Nanobody designs against acylphosphatase

The target was acylphosphatase from Hyphomicrobiales, with the sequence: MSDRSVHVVISGVVQGVGYRAWLSQLADAYELGGWVRNRLTGEVEAVLSGPSEVVAEVLRECHKGPRGARVSSVHVQESRHPVTSPFEVLDTN

The starting nanobody, numbered sequentially along its chain rather than by an antibody scheme, was: QVQLVESGGGLVQAGGSLRLSCAASGFEDGPIVAAWYRQAPGKEREWVAAILTSISYTKYADSVKGRFTISRDNAKNTVYLQMNSLKPEDTAVYYCYVINGDYYWGQGTQVTVSA

The two are predicted to dock like this:
Amino acid sequence: MSDRSVHVVISGVVQGVGYRAWLSQLADAYELGGWVRNRLTGEVEAVLSGPSEVVAEVLRECHKGPRGARVSSVHVQESRHPVTSPFEVLDTN
Amino acid sequence: QVQLVESGGGLVQAGGSLRLSCAASGFEDGPIVAAWYRQAPGKEREWVAAILTSISYTKYADSVKGRFTISRDNAKNTVYLQMNSLKPEDTAVYYCYVINGDYYWGQGTQVTVSA
């Protein structure tokens, strides 16, 4: 199975609802590499690296998010810079 | 209300087998991830195994790989941990952990492996 790395921008009501913690828990469960952070403009931004089928499924779940989120879009761009575990929560930027 | 009920723990001799169950209720769509953690006395809780339920993708800690198998029965919303070739070092309280829109811990079930 091939590895995949993606850069993700998640828009909607996605800050202040536990999105970063929720995504971090999913990523840790599968030892995905990458990171997540809030953007000052209101989005959640992430990098997800790992087995392609796991990344694809986590991306599908990102459209739902945690219970309090209302996701309007998930923008995905393929990345050539894989990030190894552990998954990190970064400062707001 | 979401509830996780673990069962299947007990006392077993080294080399023996146990199957742990985690019955999940109160989920509309079921868990996205189910996992088992364990905690021995005086140690930190450690991850043991996980399953990404939609595609049945599994991962294991190196210490249990080849001996433990995580699986699920979607019809019953139940996750299992089959533990074979048990060692005294596997003695711990085993916790079920699930993620859906939130994340939840079970209360734990004791596994004791005697020499």
């Amino acid at each position: 199975m091939s590895d995949r790395s993606v850069h993700v921008v998640i828009s909607g009501v996605v800050q202040g609802v536990g999105y970063r913690a929720w995504l971090s828990q999913l990523a840790d469960a599968y030892e995905l590499g990458g990171w997540v952070r809030n953007r000052l403009t209101g989005e959640v931004e992430a990098v997800l690296s790992g087995p392609s089928e796991v990344v694809a499924e986590v991306l599908r779940e990102c459209h739902k998010g945690p219970r309090g989120a209302r996701v309007s879009s998930v923008h995905v761009q393929e990345s050539r810079h894989p990030v190894t575990s552990p998954f990190e929560v970064l400062d707001t930027n | 209300q979401v509830q996780l009920v673990e069962s299947g723990g007990g006392l077993v001799q080294a080399g023996g087998s146990l199957r742990l169950s985690c019955a999940a209720s109160g989920f509309e769509d079921g868990p996205i991830v189910a996992a088992w953690y364990r905690q021995a006395p005086g140690k930190e809780r450690e991850w043991v195994a996980a399953i990404l339920t939609s595609i049945s993708y599994t991962k294991y800690a190196d210490s249990v790989k080849g001996r433990f198998t995580i699986s699920r029965d979607n019809a019953k919303n139940t996750v299992y941990l089959q533990m074979n070739s048990l060692k005294p070092e596997d003695t711990a309280v085993y916790y079920c952990y699930v993620i859906n829109g939130d994340y939840y811990w079970g209360q734990g079930t004791q596994v004791t492996v005697s020499a």

Every structure described here, and every gain, loss or lack of change in binding, is a computational estimate rather than a measurement.

Design 1. The swaps V33Y in CDR1 and K59N in CDR2 were predicted to impair binding relative to the starting nanobody, the first parent. One put a large aromatic ring in place of a small branched side chain, and the other removed a positive charge. Neither the parent nor the variant could be placed reliably on the target, so there were no trustworthy contacts to explain the difference. Both swaps were dropped.

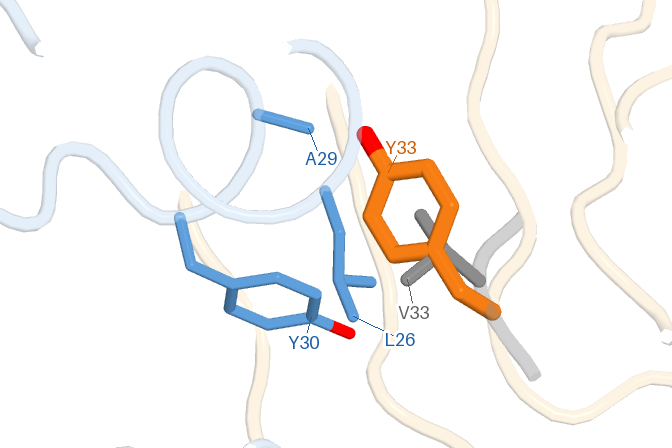
The binder's V33Y swap near target L26, A29 and Y30, with the old side chain in gray, the new one in orange and target residues in blue. Only one of the repeated predictions is pictured each time, with dashes for its possible hydrogen bonds; some don't hold up in repeat predictions, and the text doesn't count them.

Design 2. With G101E in CDR3, the nanobody was predicted to bind more tightly. The parent, with glycine here, had no dependable binding position, whereas the variant settled into one. The new E101 lay against target R67, formed a salt bridge with it, and joined its own backbone to that of R67 through a hydrogen bond. Glutamate complements the positive charge of arginine, and replacing glycine also limits a loop's flexibility, so both effects may have helped anchor CDR3 to this target loop. This design became the parent.

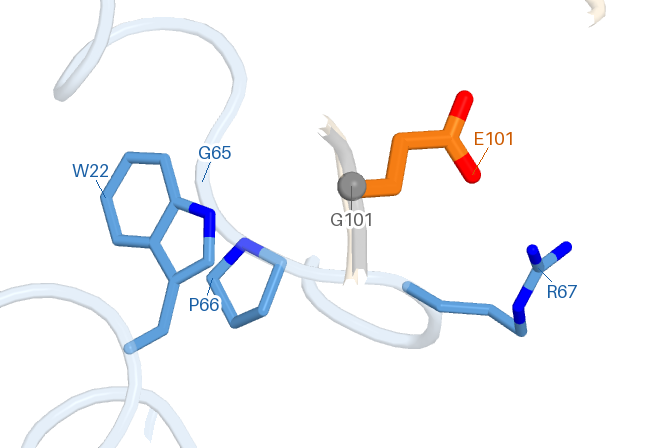
G101E in the binder, shown with target W22, G65, P66 and R67.

Design 3. The CDR1 swap I32V left predicted binding about the same. The parent's I32 had touched target L26 and E61, while valine, shorter by one carbon, reached only E61. Valine keeps the nonpolar character of isoleucine and its branch next to the backbone, which may have been enough to make the lost contact unimportant. The parent kept I32.

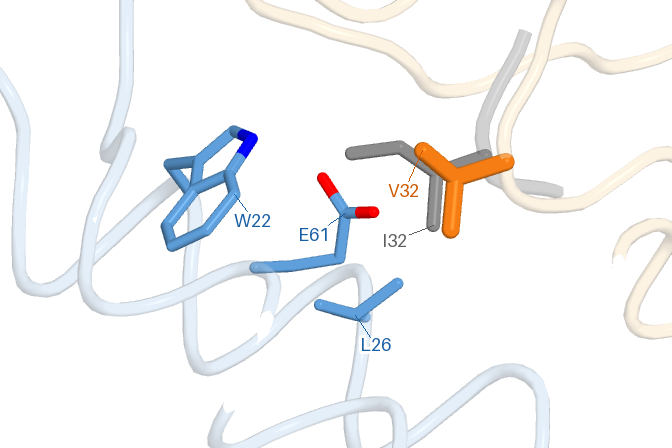
I32V in the binder, shown with target W22, L26 and E61.

Design 4. Together, G30E in CDR1 and Y103W in CDR3 were predicted to improve binding. Binder position 30 made no consistent contact with the target as either glycine or glutamate. At position 103, tyrosine had rested against target Q25 alone, but tryptophan spread across A21, W22 and Q25. Its broader double ring plausibly covered more of this helical surface, making Y103W the easier swap to credit, although an indirect contribution from G30E could not be excluded. Both were carried into the new parent.

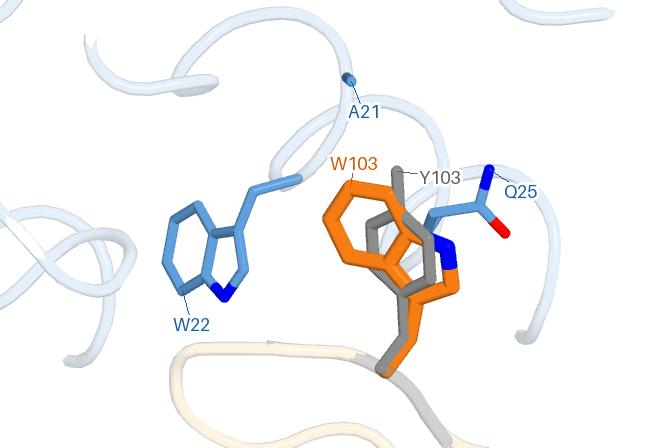
Y103W in the binder, shown with target A21, W22 and Q25.

Design 5. A variant carrying D102Y and W103Y, both in CDR3, was predicted to bind more weakly. Tyrosine at 102 still leaned on target R67, but without a negative charge it could not keep the aspartate's salt bridge. Returning position 103 to tyrosine gave up target A21 and W22 and left only Q25. That retreat agreed with the idea that the larger ring was useful, though the two swaps' effects could not be separated here. The parent was unchanged.

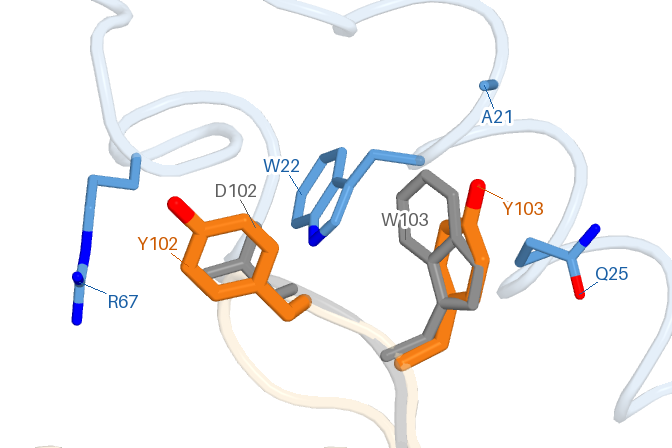
W103Y and D102Y in the binder, shown with target A21, W22, Q25 and R67.

Design 6. The CDR3 pair I99A and N100L was predicted to impair binding severely. In the parent, I99 had nestled against target Q25 and L26, and the backbone of N100 had hydrogen-bonded to target W22. The variant had no reliable placement at all. Alanine may have been too short to fill the space against the helix, or leucine may have disturbed the loop shape that presented the backbone to W22. Neither swap was kept.

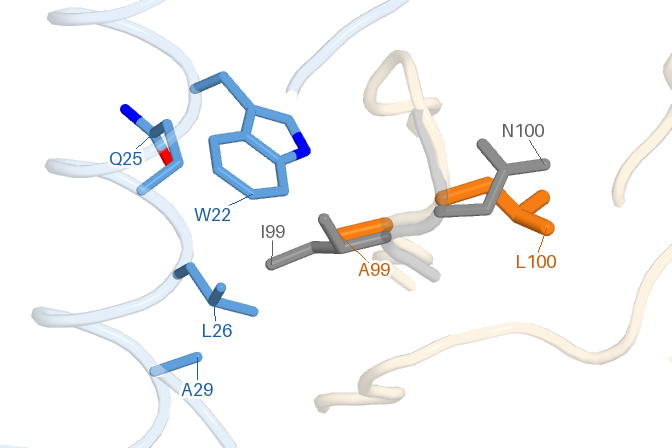
I99A and N100L in the binder, shown with target W22, Q25, L26 and A29.

Design 7. Combining I32P in CDR1 with Y57F in CDR2 gave a nanobody predicted to bind far more weakly. The parent's I32 had contacted target L26 and E61. Its Y57 had lain against target Y30, P51 and V54, with a hydrogen bond from its backbone to Y30. After the swaps, the complex could no longer be modelled with confidence. Phenylalanine removes only a hydroxyl, whereas proline restricts the backbone and lacks its amide hydrogen, so a distorted CDR1 was the likelier, though unproven, explanation. The parent stayed as it was.

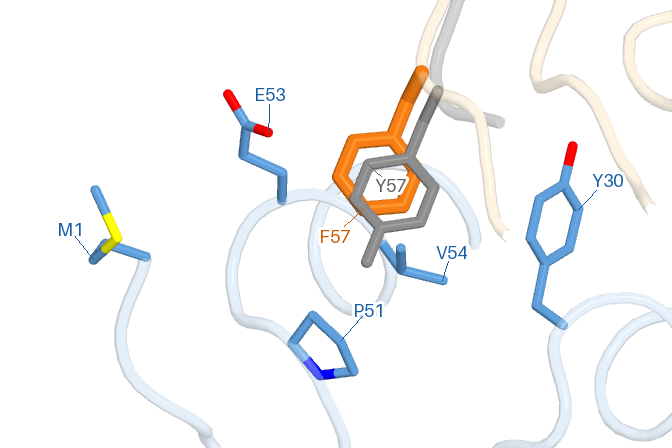
Y57F in the binder, shown with target M1, Y30, P51, E53 and V54.

Design 8. On its own, N100S in CDR3 was predicted to improve binding. Serine kept the hydrogen bond to target W22, which came from the binder's backbone and so did not require asparagine. The differences appeared elsewhere: binder E28 now met target R67, binder D29 met target K64, and binder I32 reached target W22, while binder D102 no longer packed against R67. A smaller polar residue may have let the loops settle with CDR1 closer to the target. This design became the parent.

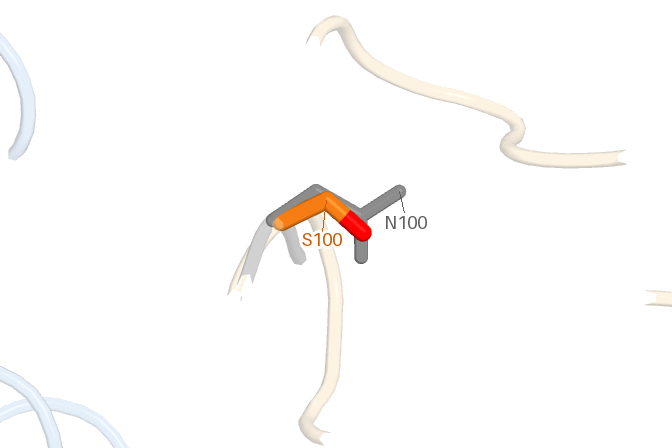
N100S in the binder, with no target residue near enough to be drawn.

Design 9. The single CDR3 swap I99E was predicted to make binding much weaker. Isoleucine had fitted against target Q25 and L26, but with glutamate the nanobody lost any well-defined position. A carboxylate pressed against leucine and neutral glutamine would have to shed water without gaining an opposite charge, which probably explained the penalty. The acidic side chain that suited binder position 101 was thus a poor match only two residues away. The swap was discarded.

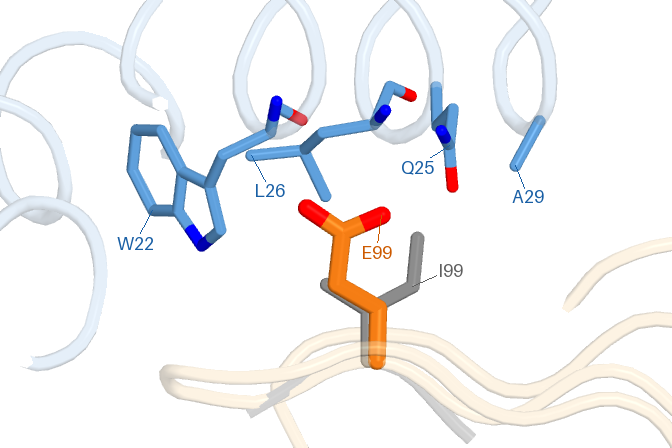
I99E in the binder, shown with target W22, Q25, L26 and A29.

Design 10. With D29V in CDR1 and Y57A in CDR2, the nanobody was predicted to bind more weakly. Binder D29 had sat against target K64, a natural partner for an acid, whereas valine made no lasting contact. Alanine at 57 preserved the backbone hydrogen bond to target Y30 but gave up the ring's contacts with Y30, P51, E53 and V54. Binder E28 also left target R67, and the backbone of binder I51 lost its hydrogen bond to target Y30. With losses in both loops, this design alone could not show which swap was costly. Neither was carried forward.

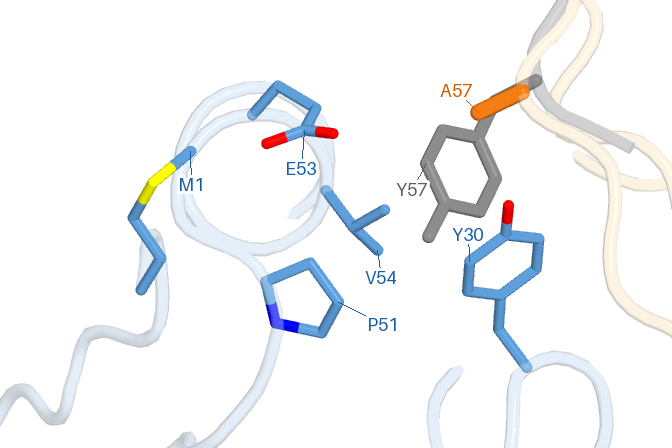
Y57A in the binder, shown with target M1, Y30, P51, E53 and V54.

Design 11. The CDR1 swap I32L was predicted to impair binding. Leucine touched the same target residues as isoleucine, namely W22, L26 and E61, so the contacts did not account for the result. Isoleucine and the valine tolerated in design 3 both branch at the first side-chain carbon, while leucine branches one carbon farther out. That difference may have mattered for the local fit or the shape of the loop. The parent again kept I32.

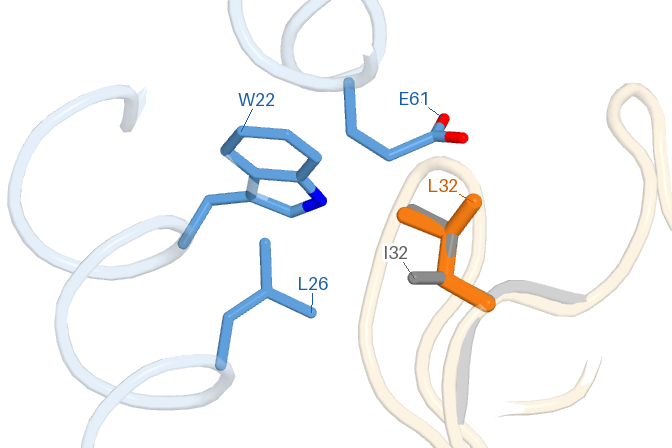
I32L in the binder, shown with target W22, L26 and E61.

Design 12. Y57A in CDR2, this time paired with I99V in CDR3, was predicted to improve binding. As before, A57 kept the backbone hydrogen bond to target Y30 and lost the tyrosine's other contacts. V99 still fitted against target Q25 and L26. Around them, binder V33 shifted from target Y30 to L26 and A29, and the framework residue W47 gained a hydrogen bond to the backbone of target A29. The backbones of binder I51 and L52 lost their hydrogen bonds to target Y30. The smaller side chains may have allowed the nanobody to sit differently along the helix, though neither swap was tested alone. The ring at 57 was evidently dispensable in this setting, which pointed to D29V as the likelier liability in design 10. Both swaps entered the new parent.

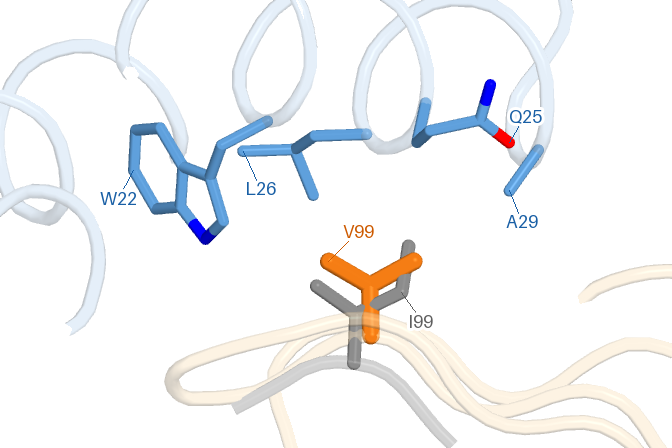
I99V in the binder, shown with target W22, Q25, L26 and A29.

Design 13. A design with A35L in CDR1 and E101G in CDR3 was predicted to bind much more weakly. The parent's A35 had only grazed target A29, while its E101 had held target R67 through packing, a salt bridge and a hydrogen bond between backbones. No convincing complex emerged for the variant. Undoing the swap from design 2 offered a ready explanation, since glycine removed the charge and loosened the loop, but the bulkier leucine could also have crowded its surroundings. Both swaps were dropped.

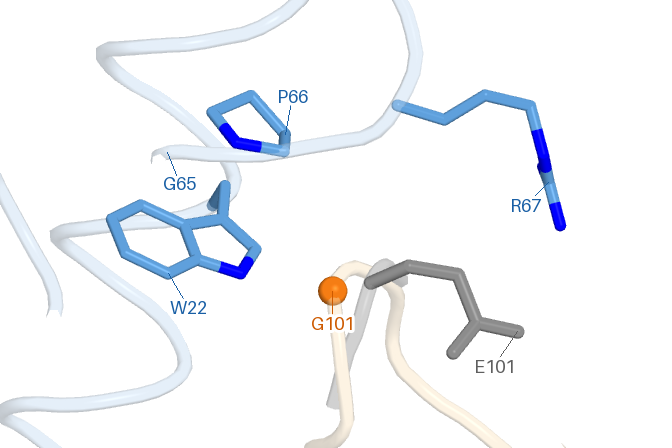
E101G in the binder, with the variant laid onto the parent's pose and shown with target W22, G65, P66 and R67.

Design 14. The swaps A35G in CDR1 and I55V in CDR2 were predicted to impair binding greatly. Binder A35 had made only glancing contact with target A29, and binder I55 had rested on target E53 and E57. Each swap removed just one carbon, yet the variant's position on the target became uncertain. The modest contacts at stake did not readily explain so large an effect. Glycine may have destabilized the strand that carries position 35, or valine may have fallen short of the target helix. The parent was retained.

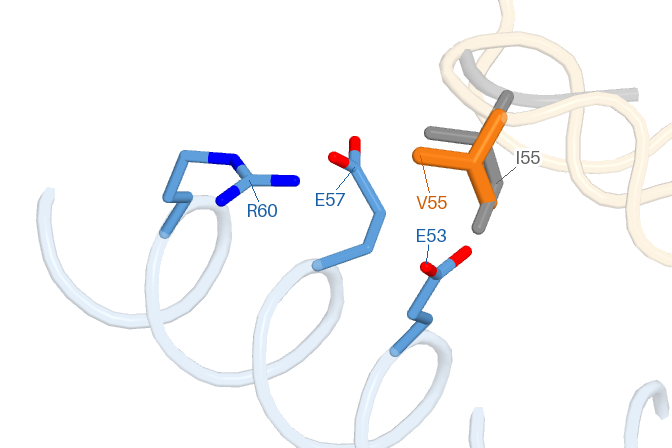
I55V in the binder, shown with target E53, E57 and R60.

Design 15. D102G in CDR3 made essentially no difference to predicted binding. The aspartate's salt bridge with target R67 disappeared, as did a hydrogen bond from binder Y104 to R67, and glycine merely brushed target W22. With binder E101 still available to pair with the arginine, the neighboring acid may have been largely redundant. This suggested that the decline in design 5 owed more to losing W103, or to adding bulk at 102, than to losing the charge. The parent kept D102.

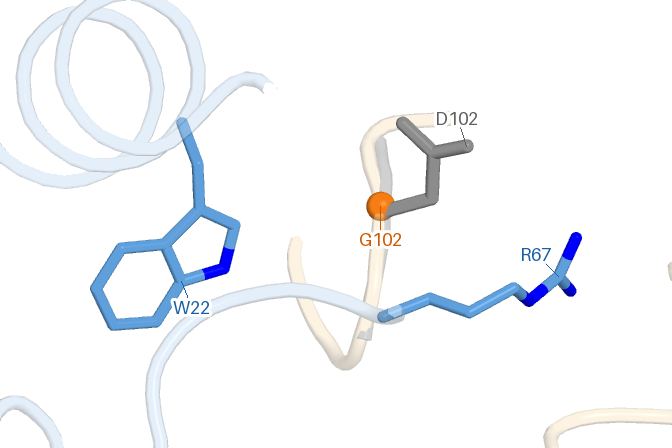
D102G in the binder, shown with target W22 and R67.

Design 16. With T53I and S56G, both in CDR2, the nanobody was predicted to bind more tightly. Neither position contacted the target consistently before or after the swaps. Binder V33 regained target Y30, but binder L52 lost its contact with that residue and the backbone of binder A57 lost its hydrogen bond to it. The salt bridge between binder K59 and target E31 also went. These changes did not explain the improvement. Glycine permits backbone angles that are awkward for other residues, so a more comfortable CDR2 turn was one possibility, but the swaps were not separated. Both were kept.

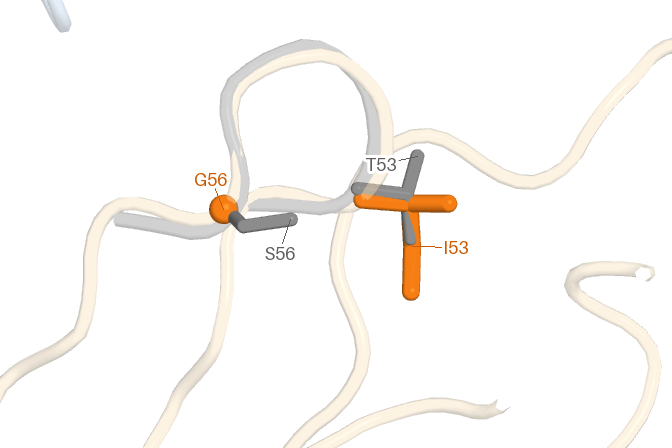
T53I and S56G in the binder, with no target residue near enough to be drawn.

Design 16 was the best overall. It carried G30E, T53I, S56G, Y57A, I99V, N100S, G101E and Y103W, had a confidently modelled interface, and was predicted to bind far more tightly than the starting nanobody.

Its sequence was: QVQLVESGGGLVQAGGSLRLSCAASGFEDEPIVAAWYRQAPGKEREWVAAILISIGATKYADSVKGRFTISRDNAKNTVYLQMNSLKPEDTAVYYCYVVSEDWYWGQGTQVTVSA

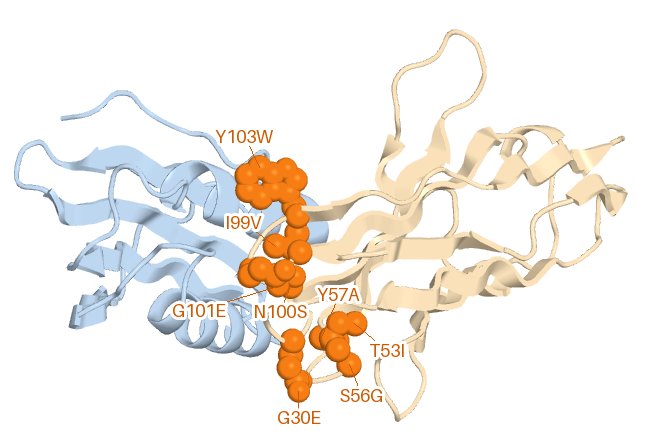
The whole final complex, with the target in pale blue, the binder in pale orange and the side chains that differ from the start as orange spheres.

The predictions favored a binder that met the target's basic residues with acids. Binder E101 had the clearest support, engaging target R67 through both side chain and backbone. In the final model, binder E28 and D102 also formed salt bridges with R67, binder Y104 hydrogen-bonded to it, and binder D29 paired with target K64. Of these, the D102 and Y104 interactions had appeared expendable.

Along the target helix from A21 to Y30, the predictions favored well-fitted nonpolar side chains: a broad tryptophan at binder 103 over A21, W22 and Q25, a compact valine at 99 against Q25 and L26, and isoleucine at 32, where valine had also been tolerated. A small serine at binder 100 was preferred to asparagine, with its backbone bonding to target W22. Binder V33, W47, A50, T58, K59 and Y97 completed the contacts around target Q25 to E31, while binder L52, S54 and I55 met the helix bearing target E53, V54 and E57. Most of these supporting positions were never varied.

The clearest things to avoid, by these predictions, were an acid at binder position 99 and leucine at 32. Proline at 32, valine at 29, alanine at 99 with leucine at 100, a return to glycine at 101 or tyrosine at 103, and either leucine or glycine at 35 also appeared in designs predicted to bind more weakly, but only in paired swaps, so their individual costs remained uncertain.